# Sequence variants of a minibinder against a DUF35 protein

The target was a DUF35 domain-containing protein from Alphaproteobacteria, or possibly one domain of it. Its site consisted mainly of strands, with contributions from loops and helices. Every structure and binding outcome described here was computed rather than measured.

Target sequence: MTDQAITAVVGESLALDEAAPALLGTRCGDCGSLYYPRVVSCRNPECQDKRVVPARIAGRGRLYSFTIQRYRPPALFALEPWQPYALGLVDVEDGLRVMGIVDAPPDDLRIGMPLRLSTLVVNDDAGTAVVTHSFVPDDRADA

Starting 64-residue binder: RRHPMTEQELDQIVQLVRIIAARNGLTIAQVEEFARYQFGDFVRDFFDDPDEAMERILRRLRER

Co-folded model of the target and the binder:
């Protein structure tokens, strides 16, 4: 059996595969519009058939923008030892913009830098690690 | 560079706030305070009319 139970904070929107994590979203079967998080119908007003299907979101992208959170969070979102972290917008390769923690030293962040999807522990609930998606520098910058 | 908050950005923020709130048993007042604390700087930095953007987030959080 595995040593540590791990669960996603957004379980229906984050798959924890052995090879790599993946964000789970929705694609319109008619116009091809992509959405994250999932939607129940296409939001493109030009779309005739608003039927949607599940889609896995690209796990690589580039940093569009970020903000450094320098204040200690409320106790209920308490990572120890606490330190400043970056919250960013990432343009993933399929054209969607995804929000997430950028898990890298703030001084290393550059607009346009390549990133890949990862996970980050945000809490520990009775021996079960609770993870959310994050982005880390992608030093394997190949297509 | 500021832009209008898109529906997808709103959805992503609301999703994260709701999941964290549910896992920690927060009241609606605590959820709103958390959203202001966690996303206040982000909203001010990235969105046009940040007060309206935050109000959209809080309104969506009050919906079931």
């Amino acid at each position: 059996m595995t040593d540590q139970a791990i669960t996603a904070v957004v379980g229906e929107s984050l798959a924890l595969d052995e090879a790599a994590p993946a964000l789970l979203g929705t694609r319109c079967g008619d116009c091809g519009s992509l959405y994250y998080p999932r939607v129940v119908s296409c939001r493109n007003p030009e779309c005739q058939d608003k039927r949607v299907v599940p889609a896995r979101i690209a796990g690589r992208g580039r940093l569009y923008s970020f903000t450094i959170q320098r204040y200690r969070p409320p106790a209920l979102f308490a990572l120890e030892p606490w330190q400043p972290y970056a919250l960013g917008l990432v343009d993933v390769e399929d054209g969607l913009r995804v929000m997430g923690i950028v898990d890298a030293p703030p001084d290393d962040l550059r607009i346009g830098m390549p990133l890949r999807l990862s996970t980050l522990v945000v809490n520990d609930d009775a021996g079960t690690a609770v993870v959310t998606h994050s982005f880390v520098p992608d030093d394997r910058a190949d297509a | 560079r500021r832009h209008p908050m898109t529906e997808q950005e709103l959805d992503q923020i609301v999703q994260l706030v709701r999941i964290i709130a549910a896992r920690n048993g927060l009241t609606i007042a605590q959820v709103e305070e958390f959203a202001r604390y966690q996303f206040g700087d982000f909203v001010r930095d990235f969105f046009d009319d940040p007060d309206e953007a935050m109000e959209r987030i809080l309104r969506r959080l009050r919906e079931r």

The binder engaged the site with two helices. The first lay against target Tyr36, Pro37 and Met99, and the second against target Thr67, Pro73 and Leu87. Each trial made one change to the parent sequence, meaning the best binder up to that point.

## 1. p.Gln15Ser

The change p.Gln15Ser was predicted to be neutral for binding. In the first helix, Gln15 had contacted target Val10 and Pro37 and hydrogen-bonded to Ser13. The shorter serine only grazed Val10, suggesting that those interactions were dispensable. The parent sequence was retained.

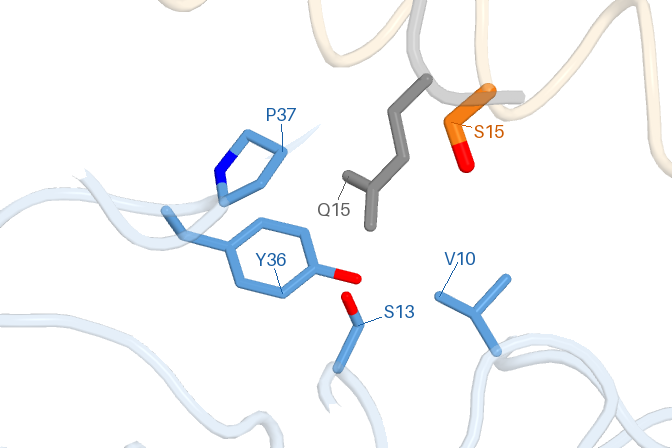
The p.Gln15Ser site, with the old side chain in gray, the new one in orange, and target Val10, Ser13, Tyr36 and Pro37 in blue. Here and below, any dashes link polar atoms that lie close in one sampled model; the description keeps to bonds found in a majority of the models.

## 2. p.Leu26Val

In the modelled complex, the p.Leu26Val variant bound more favorably than the parent sequence. This residue, in the loop between the helices, exchanged target Leu76 for Phe77 as the binder repositioned. Binder Glu9 also reached target Met99, and binder Gln15 hydrogen-bonded to target Tyr36, so the smaller hydrophobic side chain may have let the first helix settle better. The change was carried forward.

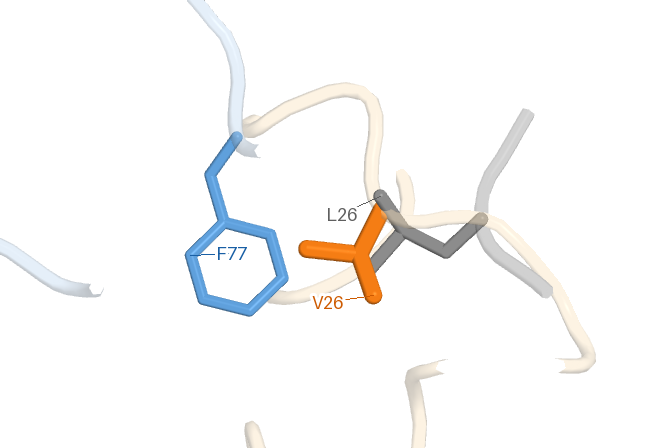
The p.Leu26Val site beside target Phe77, with the old binder superimposed on the new pose.

## 3. p.Gln8Val

The binder bearing p.Gln8Val was predicted to hold the target far less well than the parent sequence. Gln8, in the first helix, had rested against target Tyr35 and Tyr36 and hydrogen-bonded to the Tyr36 backbone. A valine side chain cannot make that bond, a plausible cause, although the variant could not be placed reliably on the target. Gln8 was kept.

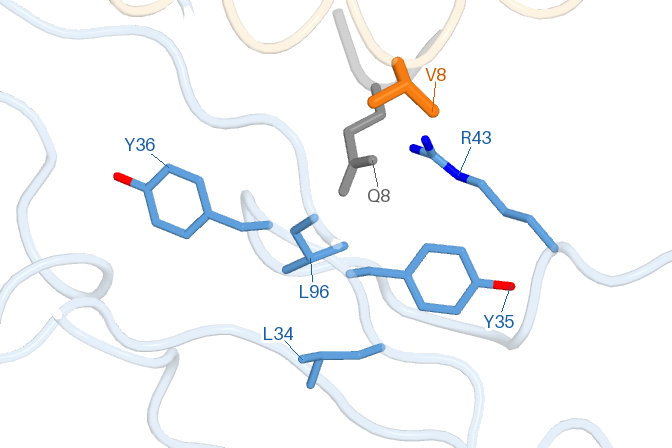
The p.Gln8Val site with target Leu34, Tyr35 and Tyr36.

## 4. p.Glu9Met

With p.Glu9Met, predicted binding deteriorated. Methionine preserved this first-helix position's contact with target Met99 and added Leu89, but binder Leu16 and Ile20 parted from target Gly100 and Ile101, respectively. The added hydrophobic contact apparently did not compensate for losing glutamate, and the change was discarded.

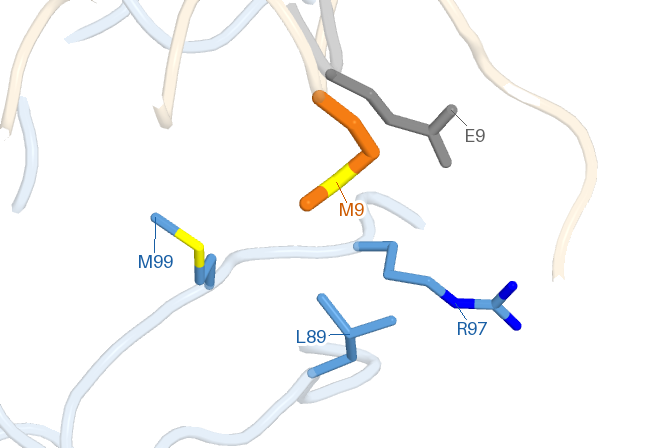
The p.Glu9Met site with target Leu89, Arg97 and Met99.

## 5. p.Glu9Asn

The p.Glu9Asn variant was computed to bind the target far worse. Asparagine still touched target Met99, but the binder moved, and its Leu16 and Ile19 lost contact with target Gly100 and Val122. Both replacements of Glu9 removed a negative charge, which may have mattered, though the contacts did not explain the size of this loss. Glu9 remained.

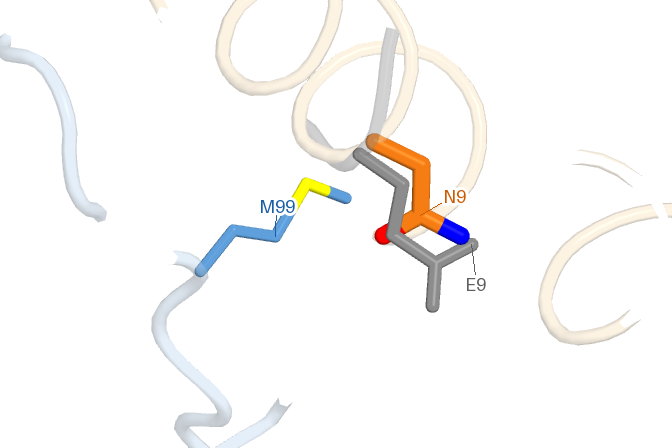
The p.Glu9Asn site with target Met99.

## 6. p.Phe34Ile

The change p.Phe34Ile was neutral for predicted binding. Phe34, in the second helix, had leaned on target Pro73, whereas isoleucine found no consistent partner. The ring's contact with proline therefore seemed to contribute little. The change was not adopted.

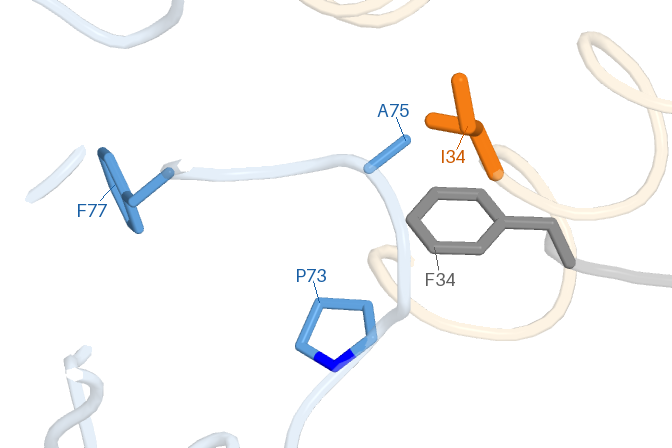
The p.Phe34Ile site with target Pro73, Ala75 and Phe77.

## 7. p.Phe46His

In the modelled complex, the p.Phe46His variant bound more favorably than the parent sequence. Histidine preserved this second-helix position's packing against target Ser65, Phe66 and Leu89 while adding hydrogen bonds to Ser65 and Thr67. A polar ring probably suited this hydroxyl-bearing strand better than a purely hydrophobic one. The change joined Val26 in the parent sequence.

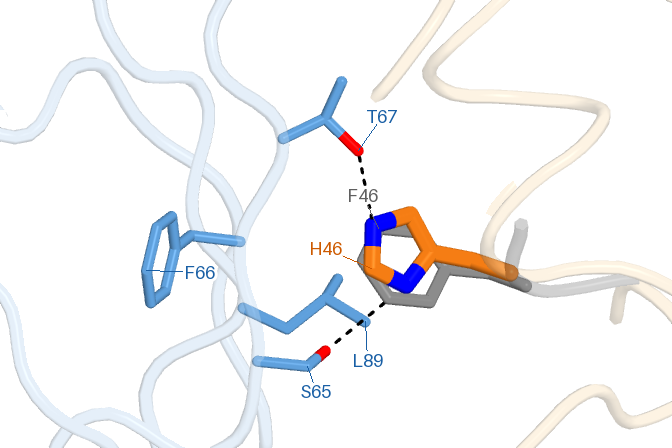
The p.Phe46His site with target Ser65, Phe66, Thr67 and Leu89.

## 8. p.Leu16Thr

The binder bearing p.Leu16Thr was expected to hold the target about as well as the parent sequence. In the first helix, threonine kept leucine's contact with target Met99 but not with Gly100. The binder shifted and its Glu9 formed a salt bridge with target Arg97, possibly offsetting the reduced packing. Leu16 was retained.

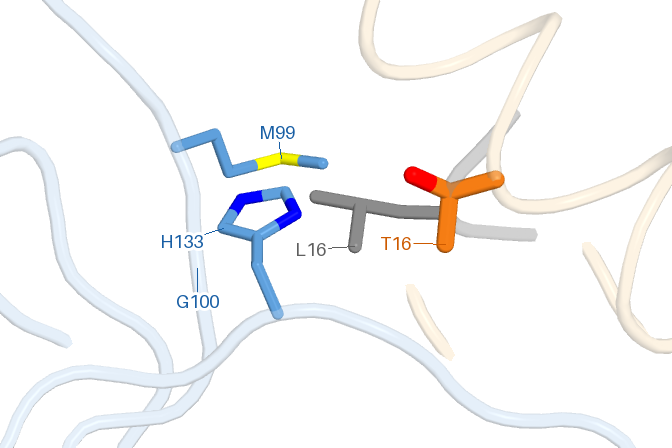
The p.Leu16Thr site with target Met99, Gly100 and His133.

## 9. p.Arg23Val

With p.Arg23Val, computed binding deteriorated. Arg23, in the binder's connecting loop, had lain against target Leu120 and Val122, whereas valine met Asn123 and Val130 in an altered pose. Several first-helix contacts disappeared, suggesting that the short, branched residue seated the binder less well. The change was dropped.

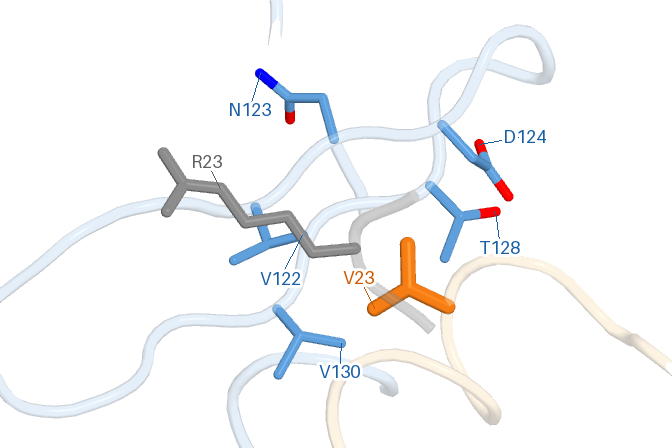
The p.Arg23Val site with target Val122, Asn123 and Val130, the old binder overlaid on the new pose.

## 10. p.Gln38Lys

The p.Gln38Lys variant was predicted to bind the target worse. From the second helix, Gln38 had packed against target Gln69 and Pro73 and hydrogen-bonded to Tyr85, the Tyr71 backbone and, through its own backbone, Gln69. Lysine merely rested against Tyr85. An amide both donates and accepts hydrogen bonds, which probably suited these partners better. Gln38 stayed.

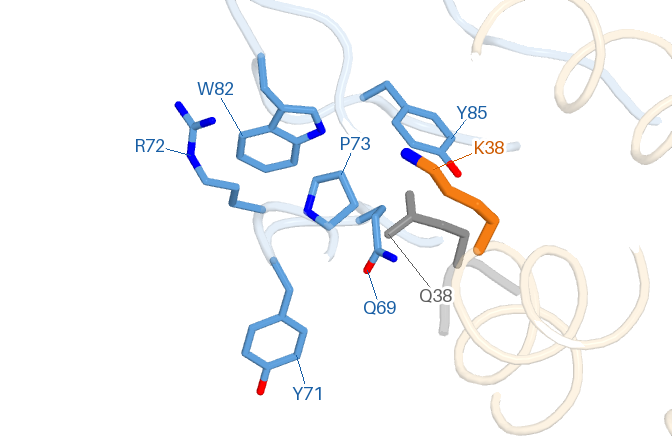
The p.Gln38Lys site with target Gln69, Tyr71, Pro73 and Tyr85.

## 11. p.Phe42Tyr

The change p.Phe42Tyr was modelled as neutral for binding. This second-helix ring still covered target Thr67, Leu87 and Met99, although it no longer contacted Leu89. The added hydroxyl seemed to be tolerated because most of the aromatic packing survived. The parent sequence was unchanged.

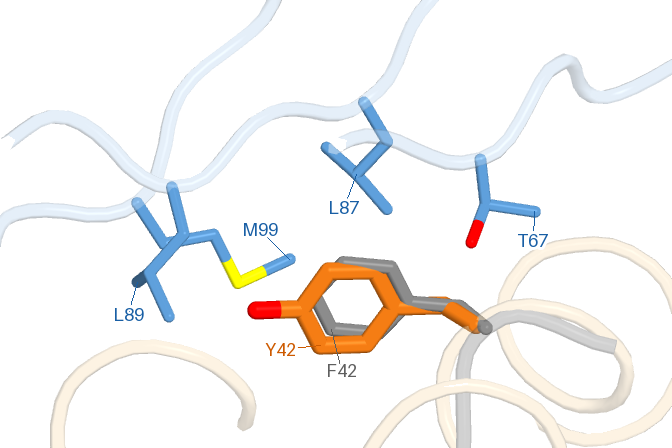
The p.Phe42Tyr site with target Thr67, Leu87, Leu89 and Met99.

## 12. p.Asp11Pro

The binder bearing p.Asp11Pro was predicted to hold the target about as well as the parent sequence. Proline maintained the contact with target Pro37 but gave up aspartate's salt bridge to Arg43. Proline also tends to disrupt helices, and the contacts did not explain why the first helix tolerated it. Asp11 was kept.

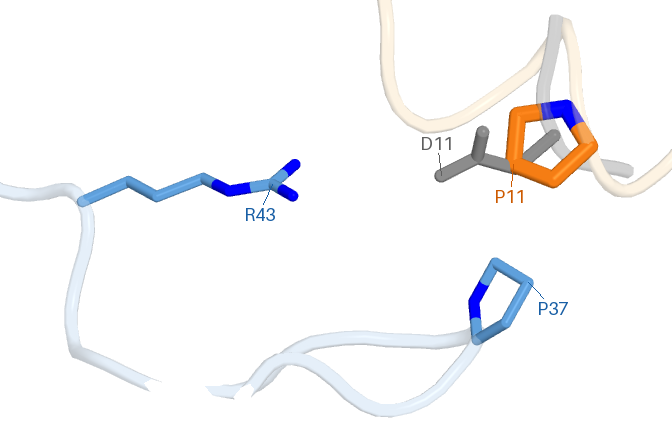
The p.Asp11Pro site with target Pro37 and Arg43.

## 13. p.Phe39Val

With p.Phe39Val, predicted binding held steady. Phe39, in the second helix, had packed against target Leu87, while valine only brushed Gln69 and Leu87. A large ring thus appeared unnecessary when the replacement was hydrophobic. The change was not carried forward.

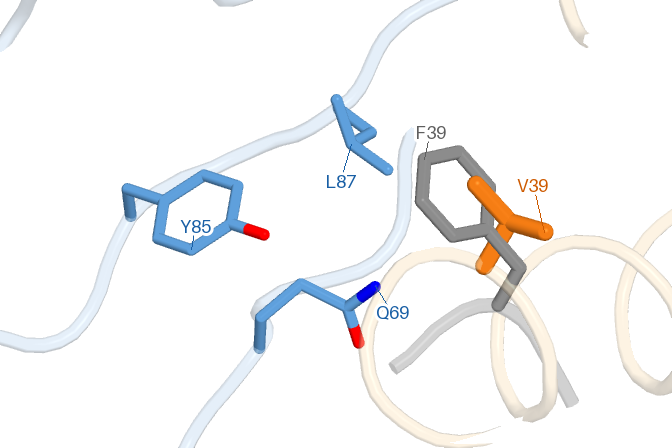
The p.Phe39Val site with target Gln69, Tyr85 and Leu87.

## 14. p.Glu7Gly

The p.Glu7Gly variant was computed to bind the target about the same. Both residues made only marginal contact with target Arg43, consistent with a peripheral role for this early part of the first helix. Glu7 remained.

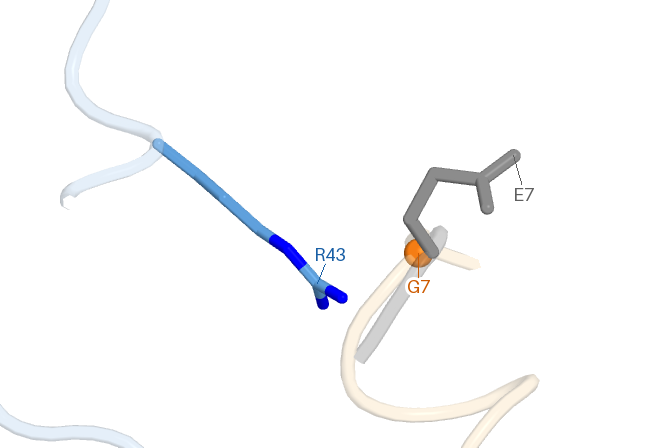
The p.Glu7Gly site with target Arg43.

## 15. p.Asp11Glu

The change p.Asp11Glu was predicted to be neutral for binding. The longer acid reproduced both the packing against target Pro37 and the salt bridge to Arg43. Since proline had fared similarly without that bridge, the charge pair probably added little. The parent sequence was retained.

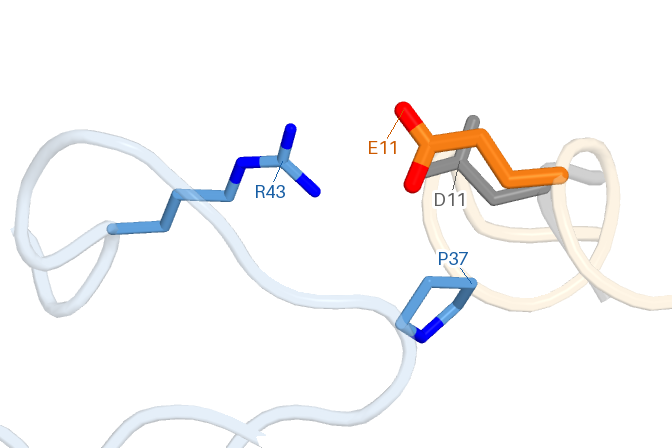
The p.Asp11Glu site with target Pro37 and Arg43.

## 16. p.Phe39Asp

In the modelled complex, the p.Phe39Asp variant bound less favorably than the parent sequence. Packing against target Leu87 gave way to glancing contact with Leu87 and Met99, and the binder shifted, drawing its Glu9 and Leu16 off Met99. Because valine had been tolerated, the likely cost was a charge beside hydrophobic residues rather than loss of the ring. The change was discarded.

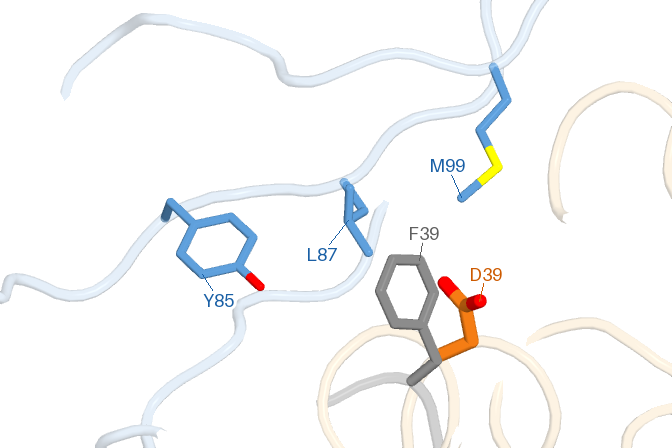
The p.Phe39Asp site with target Tyr85, Leu87 and Met99.

## 17. p.Gln12Arg

In the predictions, the p.Gln12Arg variant bound far less favorably than the parent sequence. Gln12, in the first helix, had nestled among target Tyr36, Pro37 and Met99, hydrogen-bonding to the backbones of Tyr36, Arg97 and Met99. No dependable binding arrangement emerged for arginine, whose length and charge probably could not fit this closely matched site. Gln12 was kept.

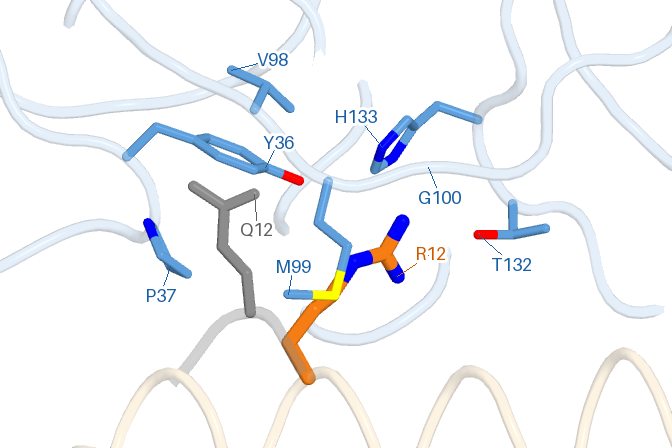
The p.Gln12Arg site with target Tyr36, Pro37, Val98 and Met99.

## 18. p.Ile20Arg

The binder bearing p.Ile20Arg was predicted to hold the target better than the parent sequence. Near the end of the first helix, Ile20 had contacted target Tyr85 and Ile101. Arginine packed against target Tyr85 and Val122, hydrogen-bonded to Tyr85, and bonded through its own backbone to Asn123, as binder Ile19 now also did. Its long stem and polar tip plausibly allowed packing and hydrogen bonding together. The change was adopted.

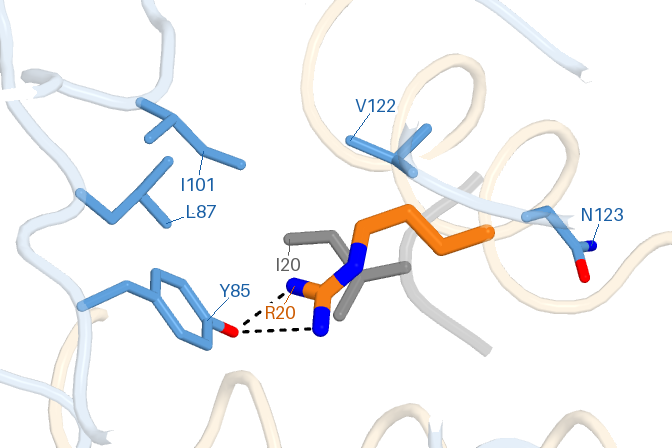
The p.Ile20Arg site with target Tyr85, Ile101, Val122 and Asn123.

## Final design and target preferences

The best design combined p.Leu26Val, p.Phe46His and p.Ile20Arg. It was predicted to bind far better than the starting binder, with a confidently modelled interface.

Final sequence: RRHPMTEQELDQIVQLVRIRAARNGVTIAQVEEFARYQFGDFVRDHFDDPDEAMERILRRLRER

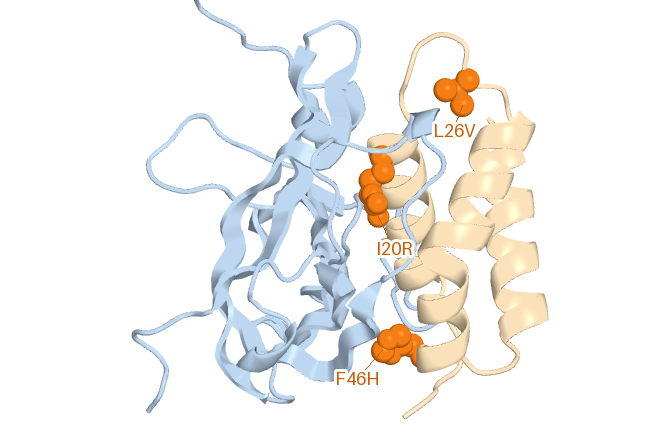
The final complex, with the target in pale blue, the binder in pale orange and the side chains that differ from the start as orange spheres.

The predictions favored glutamines that hydrogen-bonded to the target backbone, most strongly at binder positions 8 and 12 and also at 38, along with glutamate at 9. They preferred side chains combining packing with hydrogen bonding at position 46, where histidine met target Ser65 and Thr67, and at 20, where arginine met target Tyr85. In the binder's loop, they favored arginine at 23 and a compact valine at 26.

Near target Leu87, the models accepted either tested aromatic residue at binder position 42 and either hydrophobic residue at 39. Binder positions 7, 11, 15, 16 and 34 tolerated the single changes tried. The predictions argued against valine at 8 or 23, methionine or asparagine at 9, a positive charge replacing the amide at 12 or 38, and an acid at 39.